# A nanobody against an Asgard ferredoxin:thioredoxin reductase

The surface this nanobody covers on ferredoxin:thioredoxin reductase, from the Asgard group, combines a helical face with neighboring loops, mixing hydrophobic and charged side chains. All structures and outcomes here are computed predictions, not measurements.

Target sequence: MKEKTAEDVSKYVKQVADKRGWILHPNDDGTLDMLVDGLKDYYNRVGYFNCPCRDSYEDMKFDRDIMCPCDYAQPDIDEFGRCYCALFLDPDFDFKVEIEMIPERRPEEKW

Starting nanobody: QVQLQESGGGLVQAGGSLRLSCAASGSIFAPFFMGWYRQAPGKEREQVAGITLAGKTNYADSVKGRFTISRDNDTVYLQMNSLKPEDTAVYYCAASRNPFSTSVESMAYWGQGTQVTVSS

Computed backbone of the complex, before any changes:
């Protein structure tokens, strides 16, 4: 498995956002860089882009629903304007609203 | 599971200094947020200081200018200067995978706490 760089991951998340009609969290306070680094570290450790805000089973069979972009991203964006880790946002997201932690949509039996 | 190990507490005279350390282990990557919280007898646990992996800091008003939080990946430090008797408390290291909320309720992982006692 060839390791990915932060640049590789940044290109990946940008492509995802463009395809889905989402925007990325702005990087004016370093948040995007942190999320990209989390994705990079998961990929280089376990071989897939596990959500950086969730623990990994380190087995793709159990983590398919939280591989980025996770199964919960679109419903969370529809309801709250952001995905769980806020990597992806609704294009109309109001940055004047303080971002709070949103509830976990993943079924509890999979935690 | 993230596990947190604090060190550096103790007894110090008013006006003195202490440096607390906390190391996180058991994680594939460093937690997005680490912080220090304290609880004095008969009071609720409150945030003292926090720092994100990107280096963004926040402080309780009561410690601004006296305490400095810093971080090296999964290790966080709290430099406490000009200590007052009111700073006496158990200090807890805490961590979250969520960089956006610093409330006690949003912290996923806690250390066991280290006592800081500031005498007059």
């Amino acid at each position: 498995m060839k390791e990915k760089t932060a640049e590789d991951v940044s290109k990946y998340v940008k492509q995802v956002a463009d395809k889905r009609g989402w925007i990325l969290h702005p990087n004016d306070d370093g948040t995007l860089d942190m999320l990209v680094d989390g994705l990079k570290d998961y990929y280089n450790r376990v071989g897939y882009f596990n959500c950086p805000c969730r623990d990994s089973y380190e087995d793709m069979k159990f983590d398919r629903d939280i591989m980025c972009p996770c199964d919960y991203a679109q419903p969370d964006i529809d309801e709250f304007g952001r995905c769980y880790c806020a990597l992806f946002l609704d294009p109309d997201f109001d940055f004047k609203v303080e971002i709070e932690m949103i509830p976990e949509r993943r079924p509890e039996e999979k935690w | 599971q993230v596990q947190l190990q604090e060190s550096g507490g103790g007894l110090v005279q008013a006006g003195g200094s202490l440096r607390l350390s906390c190391a996180a282990s058991g994680s594939i990557f460093a937690p997005f947020f680490m912080g220090w919280y304290r609880q004095a007898p008969g009071k609720e646990r409150e945030q003292v200081a926090g720092i994100t992996l990107a280096g963004k800091t926040n402080y309780a008003d009561s410690v601004k200018g006296r305490f400095t939080i810093s971080r090296d990946n999964d290790t966080v430090y709290l430099q406490m200067n000009s200590l007052k008797p009111e700073d006496t408390a158990v200090y807890y290291c805490a961590a979250s995978r969520n960089p956006f909320s610093t409330s006690v309720e949003s912290m996923a992982y806690w250390g066991q706490g280290t006592q800081v006692t500031v005498s007059s």

Numbering is sequential along each chain, with no antibody scheme. Mutations are always in the nanobody, and each variant is compared with the parent sequence, meaning the best design so far.

## CDR3 and the loop around target Asp55

Arg97→Trp replaces a CDR3 residue that packs against target Cys53 and Arg54 and forms a salt bridge with target Asp55. Following this mutation, the complex is predicted to be far less stable. No reliable pose emerges, perhaps because the bulky indole fits poorly against this loop.

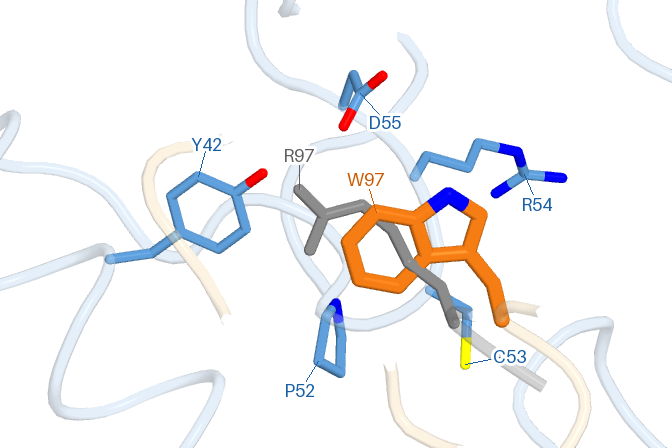
Arg97→Trp near target Cys53, Arg54 and Asp55, with the old side chain gray, the new one orange and target residues blue. Throughout, dashed lines are the polar contacts of just the one model drawn; the discussion ignores those that don't recur across predictions.

Phe33→Tyr + Arg97→Pro changes the same arginine and a CDR1 residue with no consistent target contact. With these mutations, the modelled complex seems much more loosely bound. Its pose is uncertain. Proline could distort CDR3, although the tyrosine may share the blame.

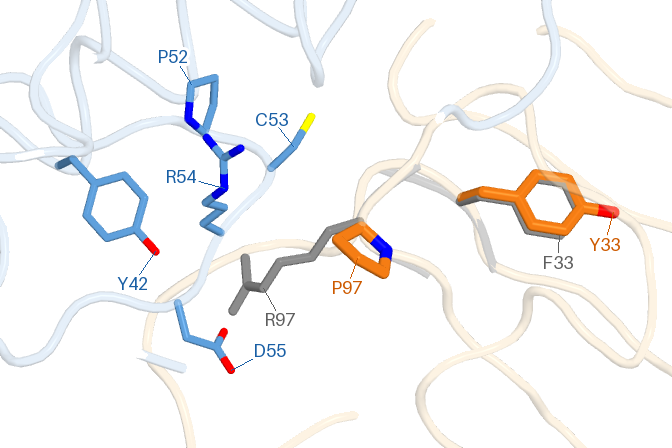
Phe33→Tyr + Arg97→Pro, overlaid on the parent's pose near target Cys53 and Asp55.

## CDR1 and CDR3 along the helical face

Ile28→Arg + Ser106→Tyr alters a CDR1 residue lying against target Tyr42, Arg45 and Glu58, and a CDR3 serine that grazes target Met101. This variant looks like a far worse binder than the parent sequence in the prediction. It has no dependable pose. Repulsion from target Arg45 is conceivable, as is crowding by the tyrosine.

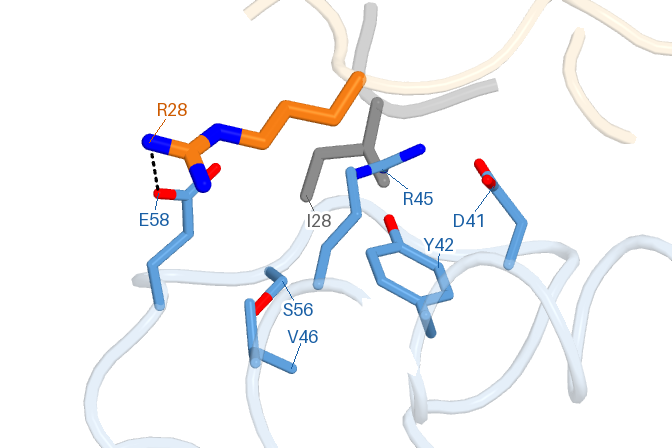
Ile28→Arg near target Tyr42, Arg45 and Glu58.

In Phe32→Leu + Ala108→Arg, the original phenylalanine covers target Met34, Leu35, Pro52 and Cys53, while the alanine makes no lasting contact. If both mutations are made, binding is predicted to be better. Leu32 keeps target Met34 and Pro52, and Arg108 forms a salt bridge with target Asp55. Nanobody Phe29 gains target Arg45 but loses Gly38, while nanobody Ile28 leaves target Tyr42 and Glu58. The added charge pair may help, but neither mutation is tested alone. Both pass into the parent sequence.

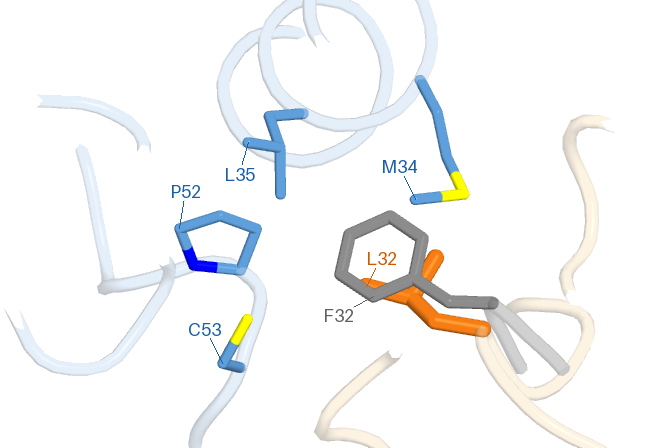
Phe32→Leu near target Met34, Leu35, Pro52 and Cys53.

Asn98→Phe + Pro99→Thr replaces CDR3 neighbors that rest on target Met101 and Met34, respectively. Following these mutations, the computed complex is much less stable. The nanobody cannot be placed with confidence. Removing proline may loosen the loop, or the new ring may not fit.

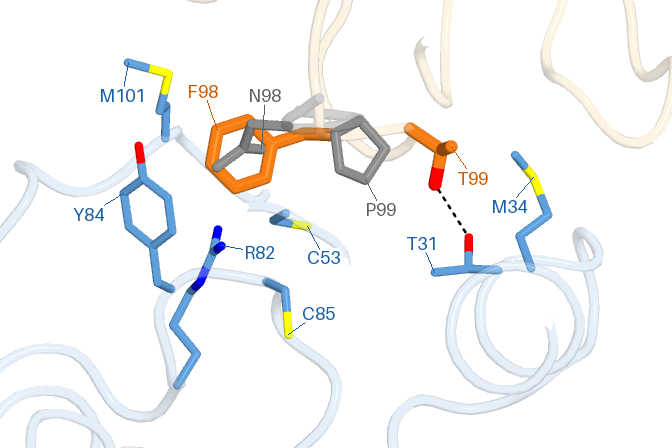
Asn98→Phe + Pro99→Thr near target Met34, Tyr84 and Met101.

Ile28→Phe + Phe100→Val changes the isoleucine against target Arg45 and the ring that contacts target His25, Thr31, Ala86 and Ile99. With this pair, the predicted complex seems far more loosely bound. No clear pose results. Valine is probably too short to replace that ring, though position 28 may contribute too.

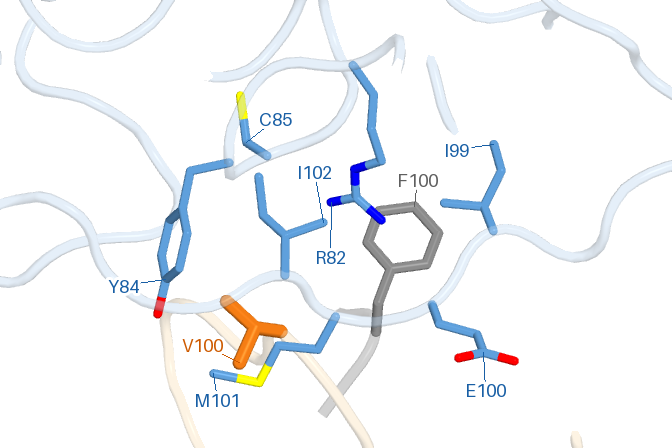
Phe100→Val, with the variant overlaid on the parent's pose near target Arg82, Ile99 and Met101.

## CDR2 and target Met34

Thr52→Trp + Leu53→Trp involves two CDR2 residues at target Met34: the threonine brushes it and the leucine packs against it. The variant is predicted to be a much worse binder than the parent sequence. It finds no convincing pose, possibly because adjacent tryptophans are too bulky against the helix.

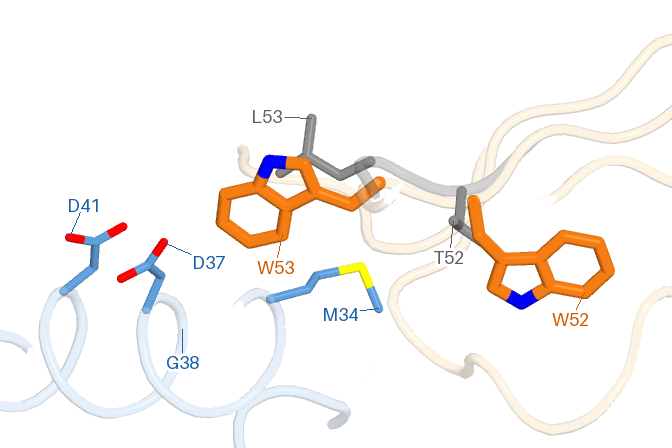
Thr52→Trp + Leu53→Trp, overlaid on the parent's pose near target Met34 and Gly38.

## The patch around target Pro52 and Cys53

Arg97→Phe replaces the arginine that now packs along target Cys53, Arg54 and Asp55 and pairs with the aspartate's charge. If this mutation is made, binding is expected to be far poorer. There is no trustworthy pose to explain why, so the result speaks only for phenylalanine in this particular parent sequence.

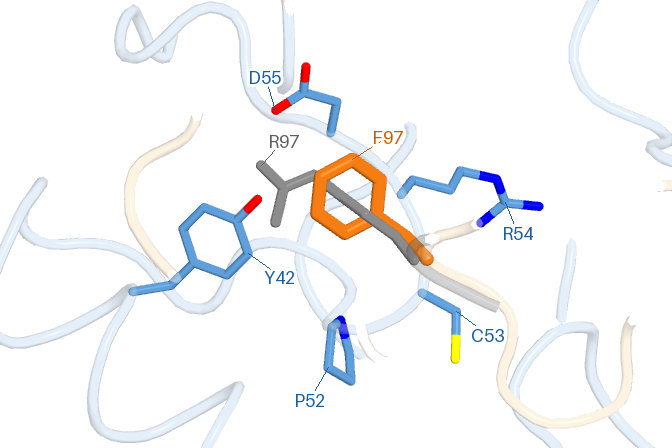
Arg97→Phe near target Cys53, Arg54 and Asp55.

Leu32→Thr changes the side chain lying on target Met34 and Pro52. Following this mutation, the modelled complex is far less stable. Its pose is unresolved. Shorter and more polar, threonine probably covers this hydrophobic patch poorly.

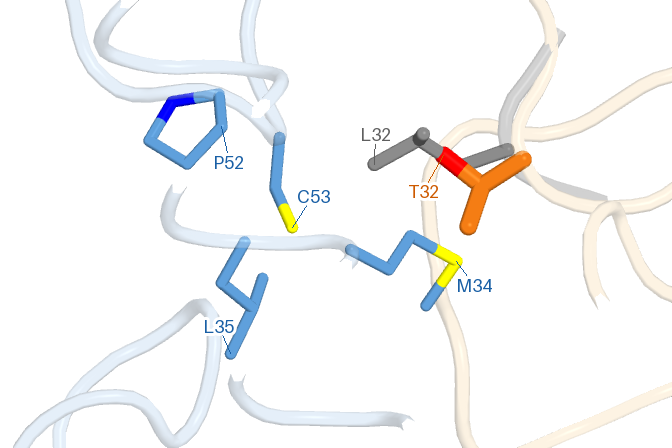
Leu32→Thr near target Met34 and Pro52.

Leu32→Pro + Lys56→Thr replaces that leucine along with the CDR2 lysine that forms a salt bridge with target Asp29. With both mutations, the computed complex seems much more loosely bound. No reliable pose appears. Proline may bend CDR1, and threonine cannot supply the charge pair, so either could be responsible.

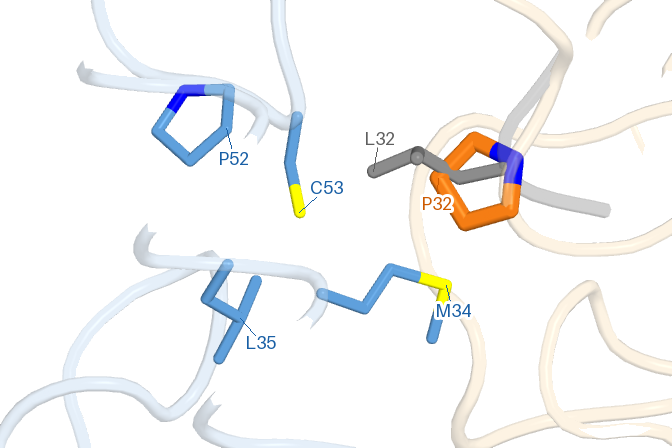
Leu32→Pro near target Met34, Pro52 and Cys53.

## The CDR1 edge and the CDR3 tip

Ile28→Met + Thr52→Met changes one residue packed against target Arg45 and another just reaching target Met34. In the prediction, this variant looks like a far worse binder than the parent sequence. The pose is uncertain, and the small contacts at stake do not explain so large a drop.

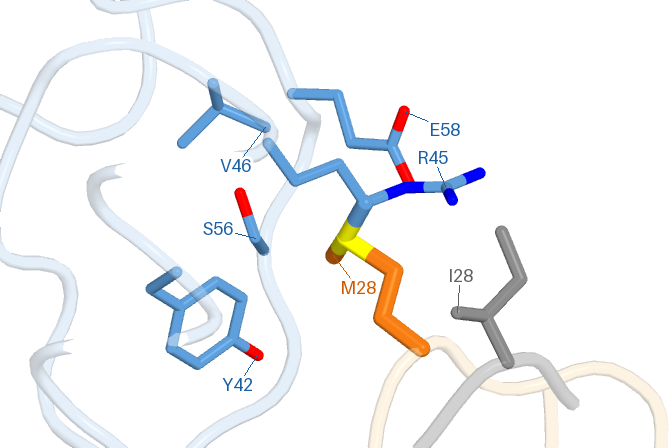
Ile28→Met near target Tyr42, Arg45 and Glu58.

Phe100→Leu + Ser101→Asn replaces the ring against target His25, Thr31, Ala86 and Ile99, and the serine against target Met101. If these mutations are made, predicted binding is much poorer. Leu100 only skims target Arg82, Cys85 and Ala86, while Asn101 keeps its contact with target Met101. Lost packing at position 100 is the likelier cause, although the pair is not separated.

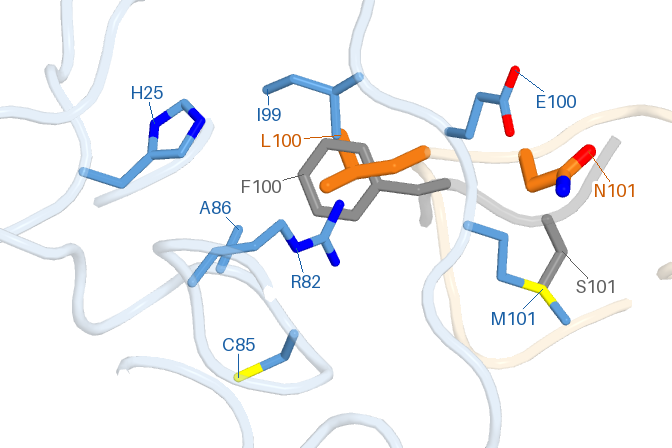
Phe100→Leu + Ser101→Asn near target Arg82, Ala86, Ile99 and Met101.

Phe100→His changes only that ring, with its contacts on target His25, Thr31, Ala86 and Ile99. Following this mutation, the complex is predicted to be far less stable. No dependable pose remains. Histidine is aromatic but smaller and more polar, which suggests this site needs a large hydrophobic face.

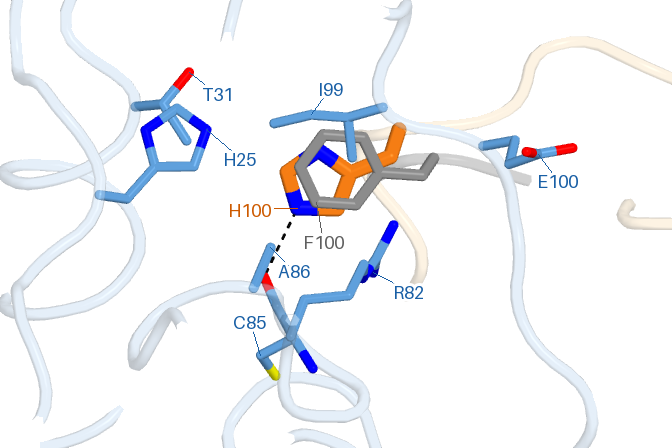
Phe100→His near target His25, Thr31, Ala86 and Ile99.

## Between target Tyr42 and Asp55

Ile28→Trp + Arg97→Phe replaces the isoleucine on target Arg45 and the arginine along target Cys53, Arg54 and Asp55. With these mutations, the modelled complex seems far more loosely bound. It has no well-defined pose. Arg97→Phe alone already fares badly in this parent sequence, so little can be inferred about the tryptophan.

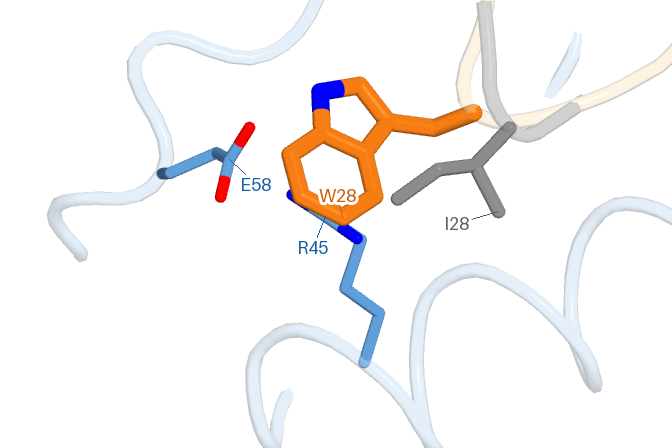
Ile28→Trp, with the variant overlaid on the parent's pose near target Arg45 and Glu58.

Arg97→Lys keeps a positive charge where arginine forms its salt bridge with target Asp55. This variant looks like a worse binder than the parent sequence, as modelled. Lys97 still packs along target Cys53, Arg54 and Asp55, but the salt bridge is gone. Charge alone seems insufficient, and arginine's flat guanidinium group may suit this surface better than a small amine.

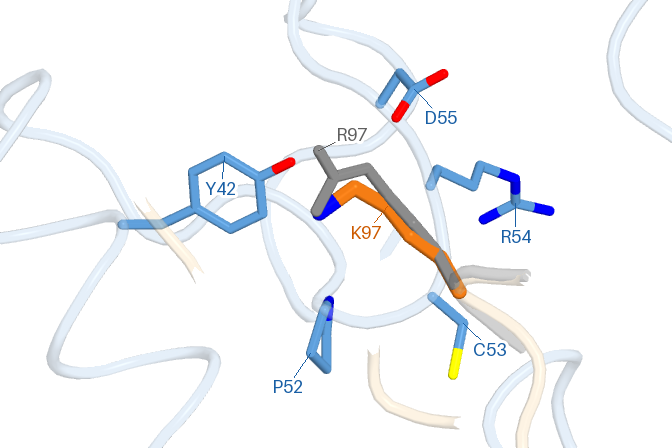
Arg97→Lys near target Cys53, Arg54 and Asp55.

Phe29→Gly removes a CDR1 ring that lies against target Asp41, Tyr42 and Arg45. If this mutation is made, binding is expected to be better. Gly29 only brushes target Asp41, but nanobody Ile28 regains target Tyr42 and Glu58, and nanobody Arg97 gains a hydrogen bond to target Tyr42. Less bulk and a more flexible backbone may let these neighbors settle closer. Gly29 joins the parent sequence.

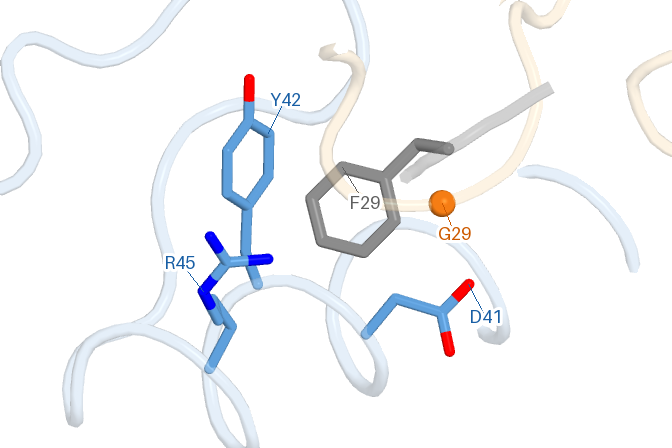
Phe29→Gly near target Asp41, Tyr42 and Arg45.

Arg97→Phe + Ser101→Ala replaces the serine on target Met101 and an arginine that now hydrogen-bonds to target Tyr42 and the Pro52 backbone, besides pairing with Asp55. Following these mutations, the computed complex is more stable. Phe97 packs along target Cys53, Arg54 and Asp55, and Ala101 stays on target Met101. Nanobody Ile28 leaves target Tyr42 but gains packing on Ser56 and backbone hydrogen bonds to Arg45 and Asp55, while nanobody Tyr109 loses its bond to that aspartate.

The arginine's salt bridge therefore appears dispensable here. Gly29 may allow CDR1 to take over the polar contacts, which would explain why Phe97 fared differently before, but Ala101 could also be responsible. Both mutations enter the parent sequence.

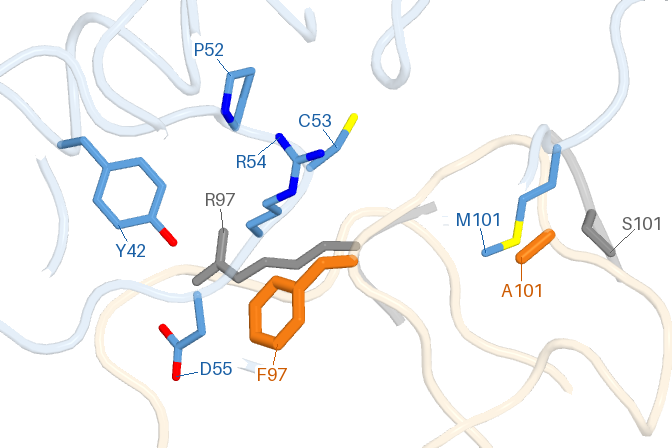
Arg97→Phe + Ser101→Ala near target Tyr42, Cys53, Asp55 and Met101.

## CDR2 on the helical face

Ala54→Pro changes a small CDR2 residue resting on target Met34. With this mutation, the predicted complex seems more loosely bound. Pro54 keeps that contact, but nanobody Leu53, Asn98 and Pro99 lose their packing on target Met34, Met101 and Cys53, respectively. A stiffer CDR2 may shift how the whole nanobody sits.

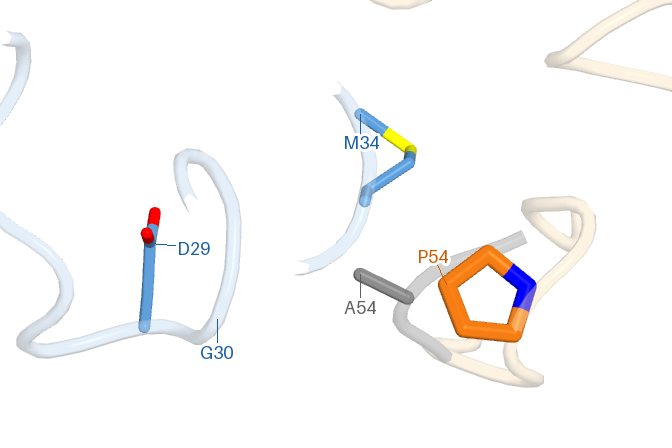
Ala54→Pro near target Asp29, Gly30 and Met34.

## The whole interface

The best design carries Phe29→Gly + Phe32→Leu + Arg97→Phe + Ser101→Ala + Ala108→Arg. It has a confidently modelled interface and is predicted to bind far better than the starting nanobody.

Final nanobody: QVQLQESGGGLVQAGGSLRLSCAASGSIGAPLFMGWYRQAPGKEREQVAGITLAGKTNYADSVKGRFTISRDNDTVYLQMNSLKPEDTAVYYCAASFNPFATSVESMRYWGQGTQVTVSS

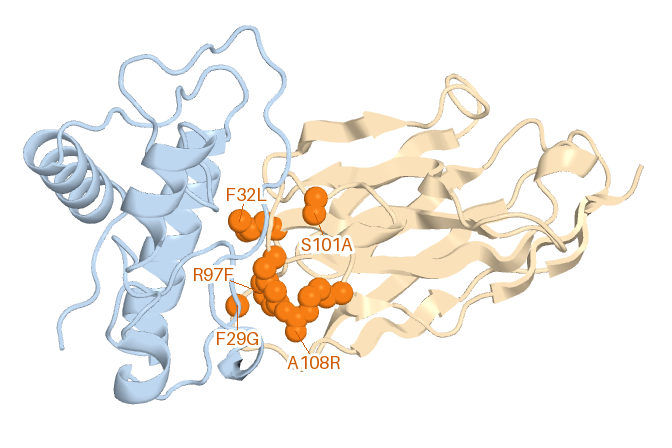
The whole final complex, with the target pale blue, the nanobody pale orange and side chains that differ from the start as orange spheres.

The predictions favor compact hydrophobic packing around target Met34, Pro52 and Cys53, supplied by nanobody Leu32, Leu53, Ala54 and Pro99. Nanobody Phe100 provides a large nonpolar ring against target Ala86 and Ile99, and its backbone hydrogen-bonds to that of target Met101, beside the small nanobody Ala101.

Around target Asp55, they favor nanobody Ile28 and Gly29, whose backbones both hydrogen-bond to it. Position 97 suits arginine in the earlier designs, and phenylalanine when Gly29 and Ala101 are present. Nanobody Asn98 bonds to the backbone of target Tyr84, and nanobody Lys56 pairs with target Asp29. Nanobody Arg108 ends up against target Trp111, so its earlier salt bridge should not be assumed to persist.

The predictions argue against smaller or more polar residues at nanobody position 100, threonine at 32, proline at 54, and paired tryptophans at 52 and 53. Every variant replacing nanobody Ile28 also fares poorly, although each carries a second mutation.